# Fitting a nanobody to a Paenibacillus DUF2019 protein

This site on a DUF2019 domain-containing protein from Paenibacillus mixes hydrophobic, polar and charged groups on a largely helical surface. A binder must cover the greasy parts without stranding polar groups away from water. Every statement about binding here rests on computed structures and scores, with nothing measured experimentally.

Target sequence: MIGVVDLFKKIDLDTRFIKACVNHGDGTESGNFKKANKAANQIYDVVTELKNQNNLQYLVQFLQHENDSVKLWSAGYLLNLQPEIALSALQTIMGRPKSLVSFSAEVTFSEWQKGTLKMYFKD

Starting nanobody: EVQLVESGGGLVQPGGSLRLSCAASGGNFKRYIRGWFRQAPGKEREFVAAIRMKDGITAYADSVKGRFTISADNSKNTAYLQMNSLKPEDTAVYYCAKMKRFYLEDWGQGTLVTVSS

The predicted pose of the binder on its target:
Amino acid sequence: MIGVVDLFKKIDLDTRFIKACVNHGDGTESGNFKKANKAANQIYDVVTELKNQNNLQYLVQFLQHENDSVKLWSAGYLLNLQPEIALSALQTIMGRPKSLVSFSAEVTFSEWQKGTLKMYFKD
Amino acid sequence: EVQLVESGGGLVQPGGSLRLSCAASGGNFKRYIRGWFRQAPGKEREFVAAIRMKDGITAYADSVKGRFTISADNSKNTAYLQMNSLKPEDTAVYYCAKMKRFYLEDWGQGTLVTVSS
Repeated sequence: MIGVVDLFKKIDLDTRFIKACVNHGDGTESGNFKKANKAANQIYDVVTELKNQNNLQYLVQFLQHENDSVKLWSAGYLLNLQPEIALSALQTIMGRPKSLVSFSAEVTFSEWQKGTLKMYFKD
Repeated sequence: EVQLVESGGGLVQPGGSLRLSCAASGGNFKRYIRGWFRQAPGKEREFVAAIRMKDGITAYADSVKGRFTISADNSKNTAYLQMNSLKPEDTAVYYCAKMKRFYLEDWGQGTLVTVSS
């Protein structure tokens, strides 16, 4: 039964993170301020739960997700922990046709190179 | 307490040019991204162009690439959108936004651009 509870928790975390990242990308690209910012808060909540569990590496699975916003958010949070694979994901997004998601990937990479990256958006 | 003020909208003929300004008052905006979005009648608001004020990194929607140029004057805390080779399809209310990389903070009230004979 412990394995069943853990599987349900994993499905819930995955669903919350993916949905919030997709909604953030969609909201940002359409200029839907309320949708994008609500999604950013939801992403922060999931990441905070993972950090409290010392389990930020949980996000590694999302670096190859088909949605570029999911890649972007996971890569940004993983840059210090798993720099090689996180940078590879960012570079893939930066190679896309220009959008706010690809722009955010460029800014994230630039800030990380300069040692000024802050993933907590209220900072 | 922080305001974004757009200006420069108006009526222009196809092929013409306009320059929009987005001035910000109060605070330090150098870390922010200044973005332009537009909304045509009956359509959803869409991304046009963005610039990171600090270092000038830019992005453009495909529909305006090569015709529009976004720039910044940090001494005036202002972003500009130079719009050249305007088409009737560019007719919209243009909104300036201030945002951090992952968080949209505020909008201006919008400025109308009409491209018509």

Numbering is sequential along each chain, without an antibody scheme. Initially, the nanobody's CDR2 loop lies over target Phe103, while CDR3 reaches target Phe33, Trp73 and Phe121. Each mutant is made from, and compared with, the best design so far, called the incumbent.

## Leu104Phe

Leu104Phe in CDR3 is expected to reduce affinity greatly. The leucine rests against target Phe33, and its backbone hydrogen-bonds to target Asn37. The mutant cannot be placed reliably, so poor accommodation of the ring in this version of the loop is only a guess.

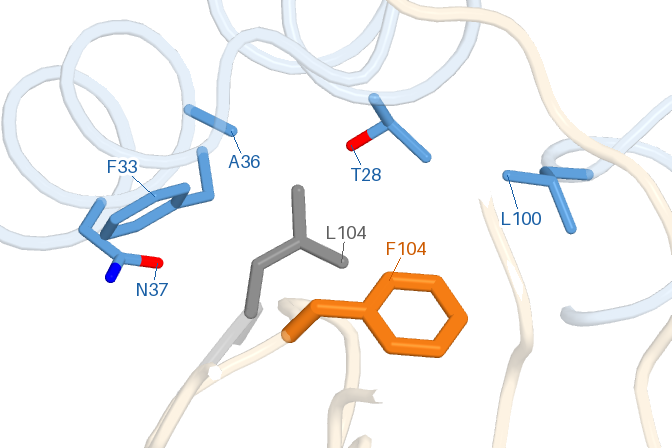
Leu104Phe, with the old side chain gray, the new one orange, and target residues including Phe33 and Asn37 blue. Each close-up shows one of several predicted models, with close polar atoms joined by dashes; some don't hold up in repeat predictions, and the text doesn't count them.

## Ala50Tyr

With Ala50Tyr in CDR2, predicted affinity decreases. Alanine's methyl group meets target Phe103, where a phenol ring may lack room, although there is no dependable model of the mutant complex.

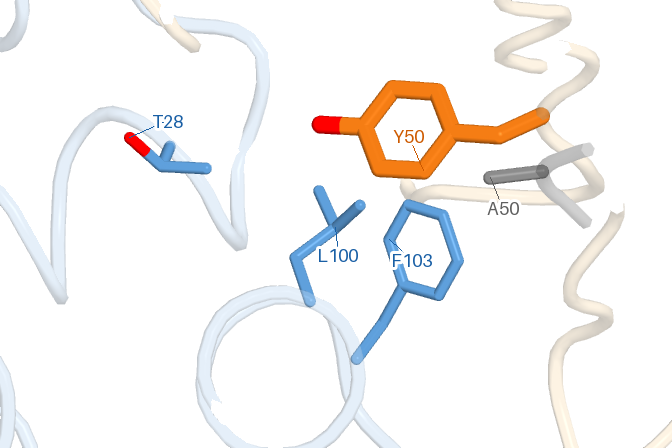
Ala50Tyr beside target Thr28, Leu100 and Phe103.

## Tyr103Ser

The CDR3 mutant Tyr103Ser is inferior by the score. Tyrosine lies against target Asn37 and Phe121. Serine keeps a hydroxyl but presumably lacks the reach, and the mutant's placement is uncertain.

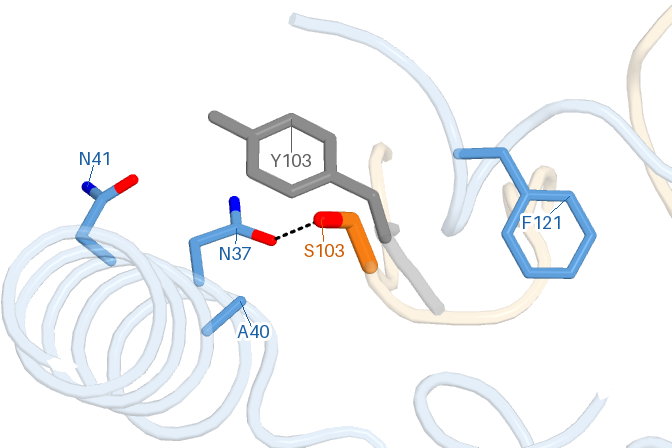
Tyr103Ser near target Asn37 and Phe121.

## Arg101Asn

With Arg101Asn in CDR3, predicted affinity increases, and the mutant becomes the incumbent. Arginine forms a salt bridge with target Glu111 and a hydrogen bond to the backbone of target Lys118. Asparagine gives up both, but still hydrogen-bonds to target Thr108, touches target Val107, and adds side-chain and backbone hydrogen bonds to target Ser104. A compact amide may suit this helix face because it has less flexibility to lose on binding.

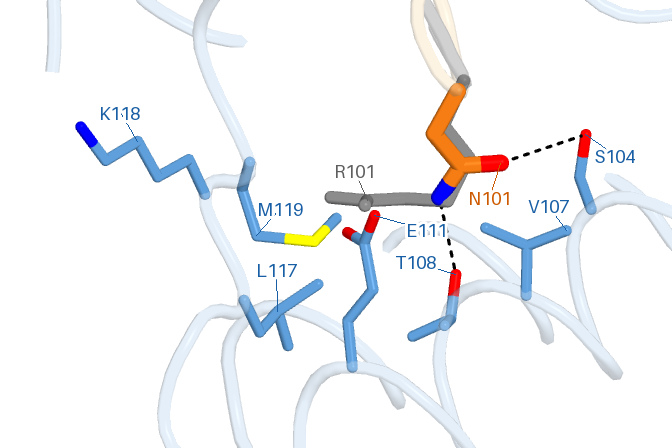
Arg101Asn among target Ser104, Val107, Thr108 and Glu111.

## Tyr103Gly

Computed binding goes down with Tyr103Gly. The ring's contacts with target Asn37, Ala40, Tyr120 and Phe121 give way to a backbone hydrogen bond with target His24, and the nanobody shifts. Glycine probably both uncovers surface and loosens the loop.

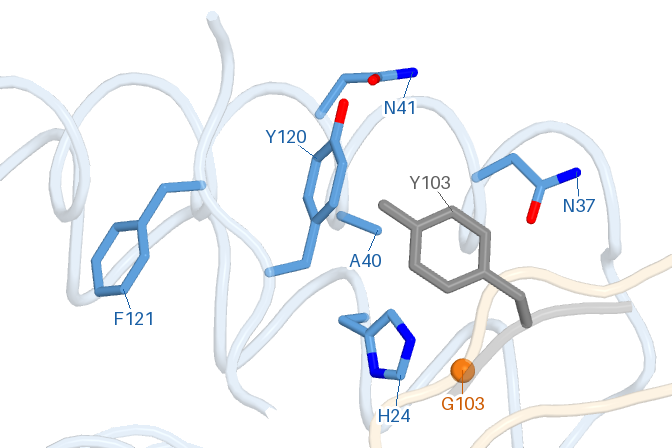
Tyr103Gly with target His24, Asn37, Tyr120 and Phe121.

## Ile51Leu

Ile51Leu in CDR2 leaves predicted affinity essentially unchanged. Either isomer only grazes target Phe103, so moving the branch point seems to matter little. The incumbent keeps isoleucine.

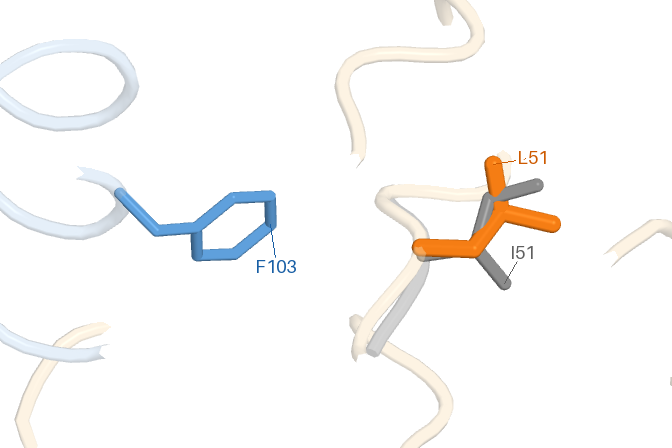
Ile51Leu near target Phe103.

## Phe102Tyr/Leu104Phe

Phe102Tyr/Leu104Phe is expected to enhance affinity greatly, and both CDR3 edits are carried forward. Binder Tyr102 stays against target Leu72, Trp73 and Met119, while its new hydroxyl hydrogen-bonds to target Thr108. Binder Phe104 extends leucine's coverage from target Phe33 to Thr28 and Ala36. Elsewhere, framework Arg45 engages target Gly31, and binder Asn101 loses side-chain contact with target Ser104.

Neither edit can be credited alone. Since Leu104Phe scores poorly in the starting design, the ring's fit may depend on binder Asn101, Tyr102 or both.

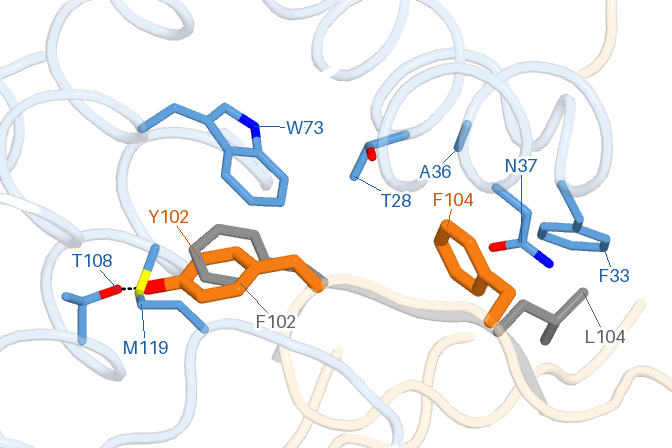
Phe102Tyr/Leu104Phe with target Thr28, Phe33, Ala36, Trp73 and Thr108.

## Arg34Val

Arg34Val in CDR1 is superior by the score and joins the incumbent. Neither residue contacts the target consistently, so any effect is probably indirect, perhaps through valine's preference for β-strands. Elsewhere, binder Lys54 gains a salt bridge to target Glu111, and binder Tyr102 leaves target Leu72.

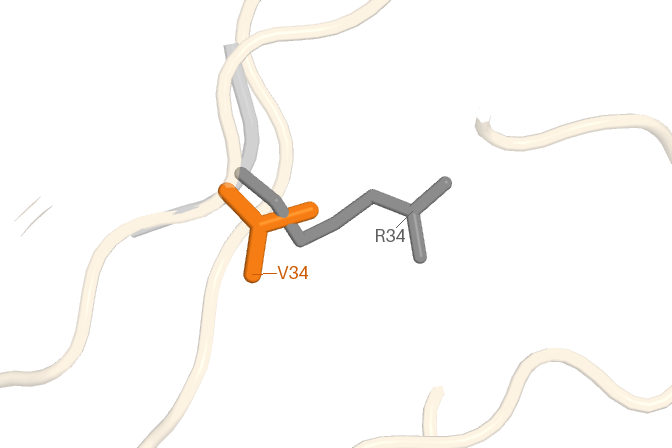
Arg34Val, with no target residue close enough to draw.

## Lys100Arg

Computed binding holds about level with Lys100Arg, so lysine stays. Both CDR3 side chains are positively charged and merely brush target Phe121, apparently leaving the guanidinium group little to add.

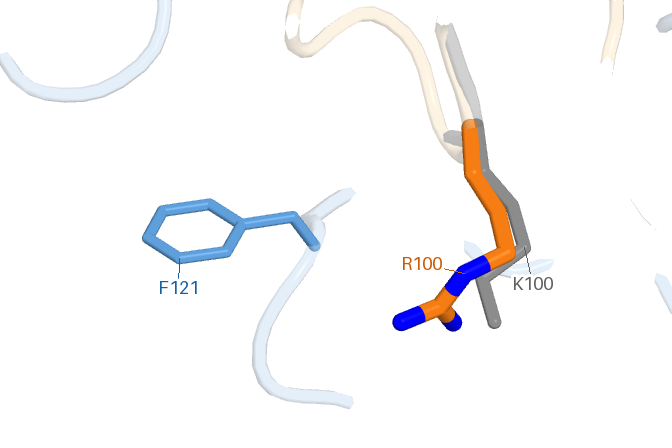
Lys100Arg beside target Phe121.

## Phe104Ile

Predicted affinity decreases sharply with Phe104Ile. Isoleucine retains contact with target Phe33 and the backbone hydrogen bond to target Asn37, but misses target Thr28 and Ala36. Neighbouring binder Tyr103 also loses target Phe121. In this loop, a broad ring seems to supply coverage that a shorter, branched chain cannot.

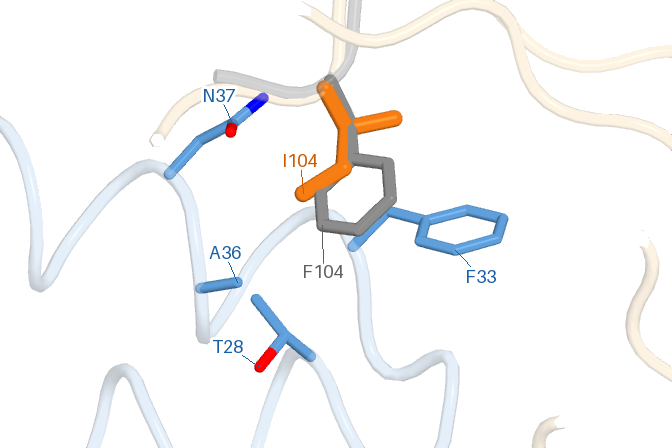
Phe104Ile against target Thr28, Phe33, Ala36 and Asn37.

## Ala50Leu/Asn101Ile

The mutant Ala50Leu/Asn101Ile is far inferior by the score. Binder Leu50 reaches target Leu100 as well as Phe103. Binder residue 101, which by now rests on target Phe121, moves to target Val107 and Glu111. Crowding by leucine or a greasy isoleucine beside a carboxylate could be responsible, but the pair does not separate these possibilities.

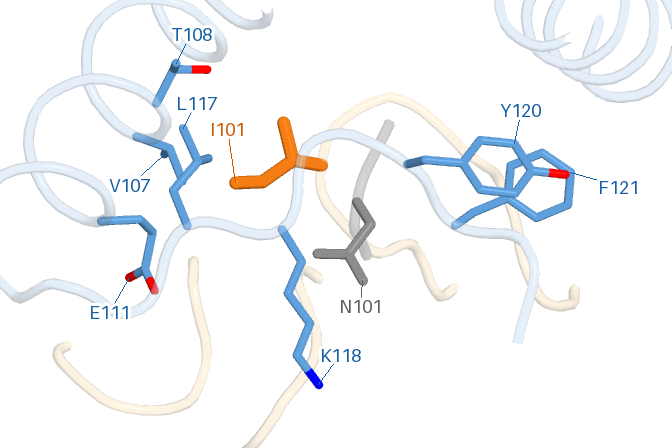
The Asn101Ile edit near target Val107, Glu111 and Phe121.

## Tyr103Gly in the current incumbent

Tyr103Gly, now between binder Tyr102 and Phe104, is expected to reduce affinity greatly. It removes the ring lying against target Asn37 and Phe121, and no trustworthy arrangement emerges. The aromatic neighbours apparently cannot compensate.

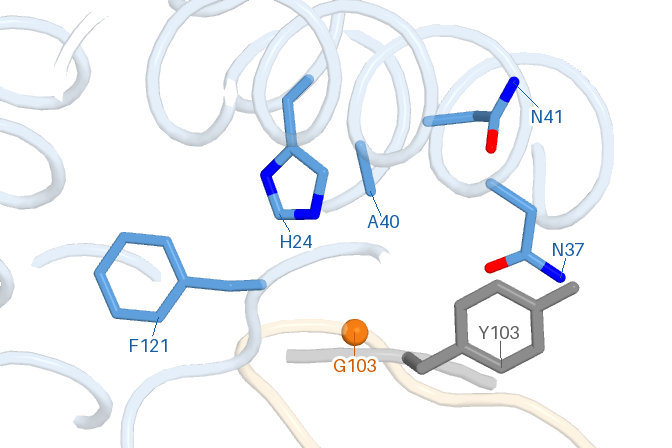
Tyr103Gly beside target His24, Asn37 and Phe121.

## Phe104Glu

Computed binding goes down steeply with Phe104Glu. Phenylalanine covers target Thr28, Phe33 and Ala36, a mostly nonpolar patch where a carboxylate would probably shed water with little in return. The mutant's own contacts remain uncertain.

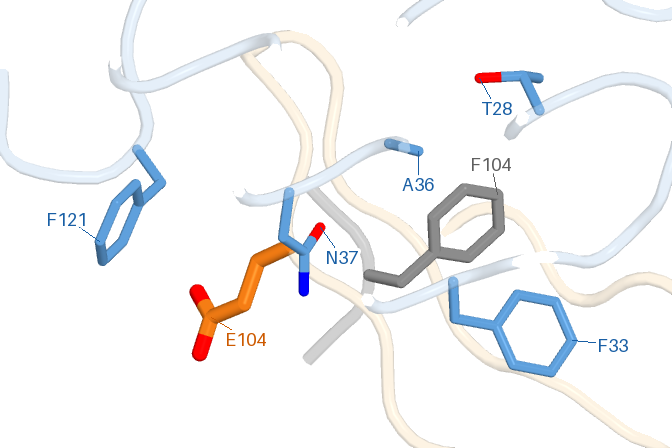
Phe104Glu laid onto the earlier design's pose, near target Thr28, Phe33 and Ala36.

## Tyr103Trp/Phe104His

For Tyr103Trp/Phe104His, predicted affinity decreases greatly. Tryptophan keeps target Asn37 but trades Phe121 for Ala40 and Asn41. Histidine hydrogen-bonds to target Thr28 but loses Ala36. Aromatic character at both positions thus seems insufficient, though either edit could carry the penalty.

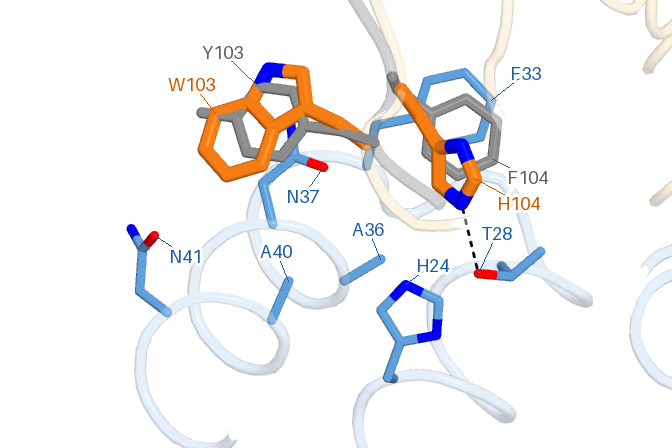
Tyr103Trp/Phe104His with target Thr28, Phe33, Asn37, Ala40 and Asn41.

## Ala59Met

Ala59Met in CDR2 is expected to reduce affinity. Methionine keeps target Phe103 and adds Lys98, Ser99 and Leu100, but framework Arg45 and Phe47 lose target Ser30 and Ser99, respectively. The longer chain may gain its contacts by unseating the framework.

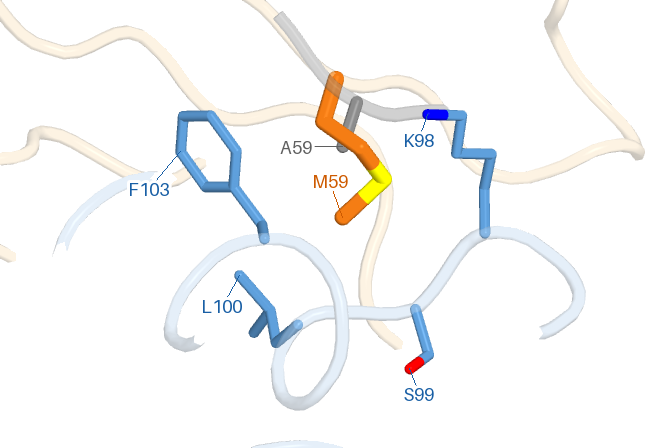
Ala59Met beside target Lys98, Ser99, Leu100 and Phe103.

## Tyr102Phe/Tyr103Ile

By the score, Tyr102Phe/Tyr103Ile is far inferior. Phenylalanine stays against target Trp73 and Met119 and adds side-chain contact with target His24 and Tyr120, but cannot hydrogen-bond to target Thr108. Isoleucine keeps target Asn37 and loses Phe121. Both losses plausibly matter, though neither is isolated.

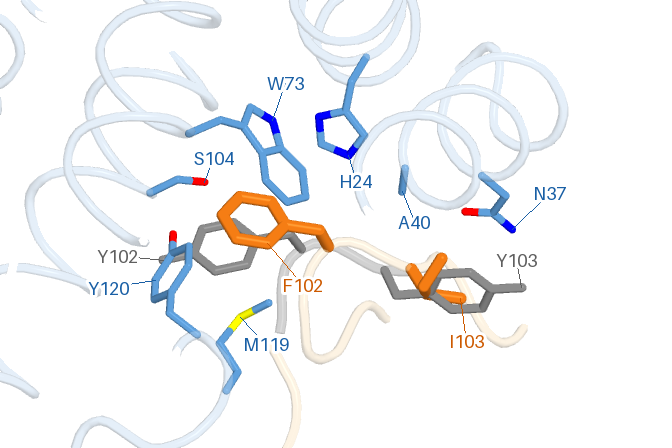
Tyr102Phe/Tyr103Ile among target His24, Asn37, Trp73, Met119 and Tyr120.

## Tyr103Ser in the current incumbent

With Tyr103Ser in this background, computed binding goes down sharply. The ring that meets target Asn37 and Phe121 is gone, and the model settles on no convincing complex. A hydroxyl on a short side chain again appears a poor substitute.

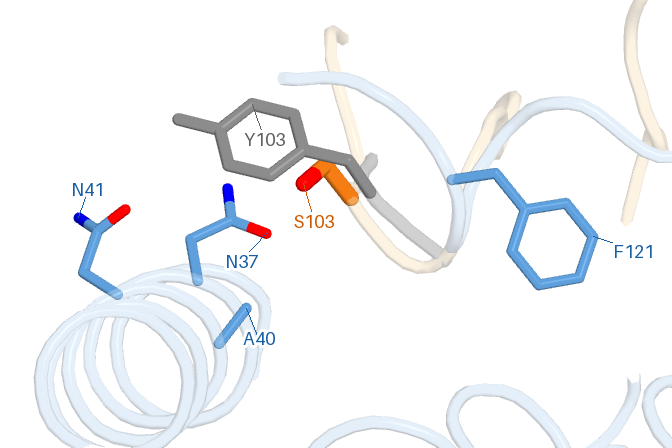
Tyr103Ser with target Asn37, Ala40, Asn41 and Phe121.

## Tyr103Val/Phe104Tyr

Tyr103Val/Phe104Tyr is expected to reduce affinity greatly. Valine only skims target Asn37, Ala40 and Tyr44. The new tyrosine preserves phenylalanine's contacts and adds a hydrogen bond to the backbone of target Thr28. Losing binder Tyr103 fits the earlier single edits, but a cost from the added hydroxyl cannot be excluded.

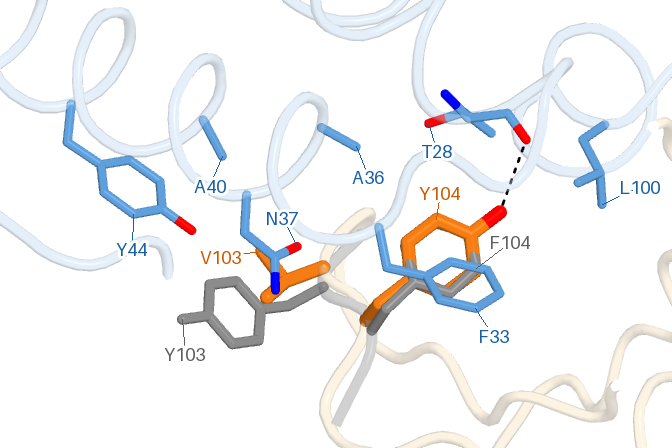
Tyr103Val/Phe104Tyr near target Thr28, Phe33, Asn37 and Tyr44.

## Ala97Val

Predicted affinity decreases with Ala97Val, at the base of CDR3. Both residues touch target Phe33, but framework Phe47 loses its backbone hydrogen bond to target Glu29, and binder Arg45 and Asn101 lose target Ser30 and Phe121. The extra bulk may disturb the fit, despite new contacts elsewhere with target Leu72 and Leu100.

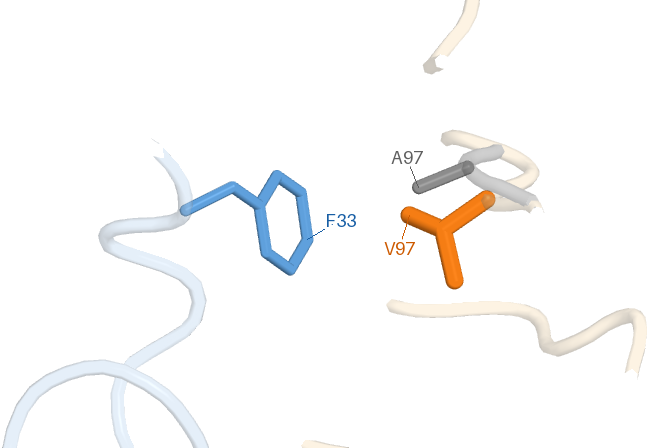
Ala97Val against target Phe33.

## The resulting design: Arg34Val/Arg101Asn/Phe102Tyr/Leu104Phe

The best design carries Arg34Val/Arg101Asn/Phe102Tyr/Leu104Phe. It is far superior to the start by the score, and its interface is predicted with confidence.

Final sequence: EVQLVESGGGLVQPGGSLRLSCAASGGNFKRYIVGWFRQAPGKEREFVAAIRMKDGITAYADSVKGRFTISADNSKNTAYLQMNSLKPEDTAVYYCAKMKNYYFEDWGQGTLVTVSS

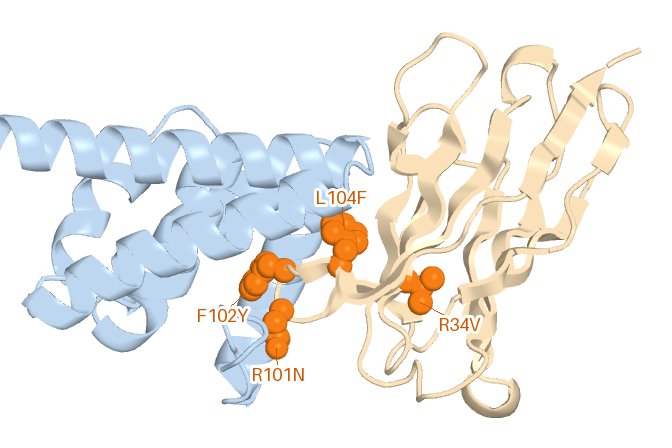
The whole final complex, with the target pale blue, the binder pale orange and the side chains that differ from the start as orange spheres.

## What this target wants from a binder

The predictions favor three consecutive aromatic residues in CDR3. Binder Tyr102 offers a ring to target Trp73 and Met119 and a hydroxyl to target Thr108. Binder Tyr103 spans target Asn37 and Phe121. Binder Phe104 covers target Thr28, Phe33 and Ala36, though it is favored here only alongside binder Asn101 and Tyr102. The compact, polar asparagine is preferred to arginine at binder position 101, as is valine at position 34, away from direct contact.

Around this core, the models favor small alanines at binder positions 50 and 59, facing target Phe103, and at 97, facing target Phe33. Framework Phe37, Arg45, Phe47 and Trp107 extend the interface, while binder Arg52 and Lys54 pair with target Glu111.

The predictions argue against shortening binder Tyr103, replacing binder Phe104 with a branched or acidic side chain, and enlarging those alanines, even when a larger residue touches more of the target.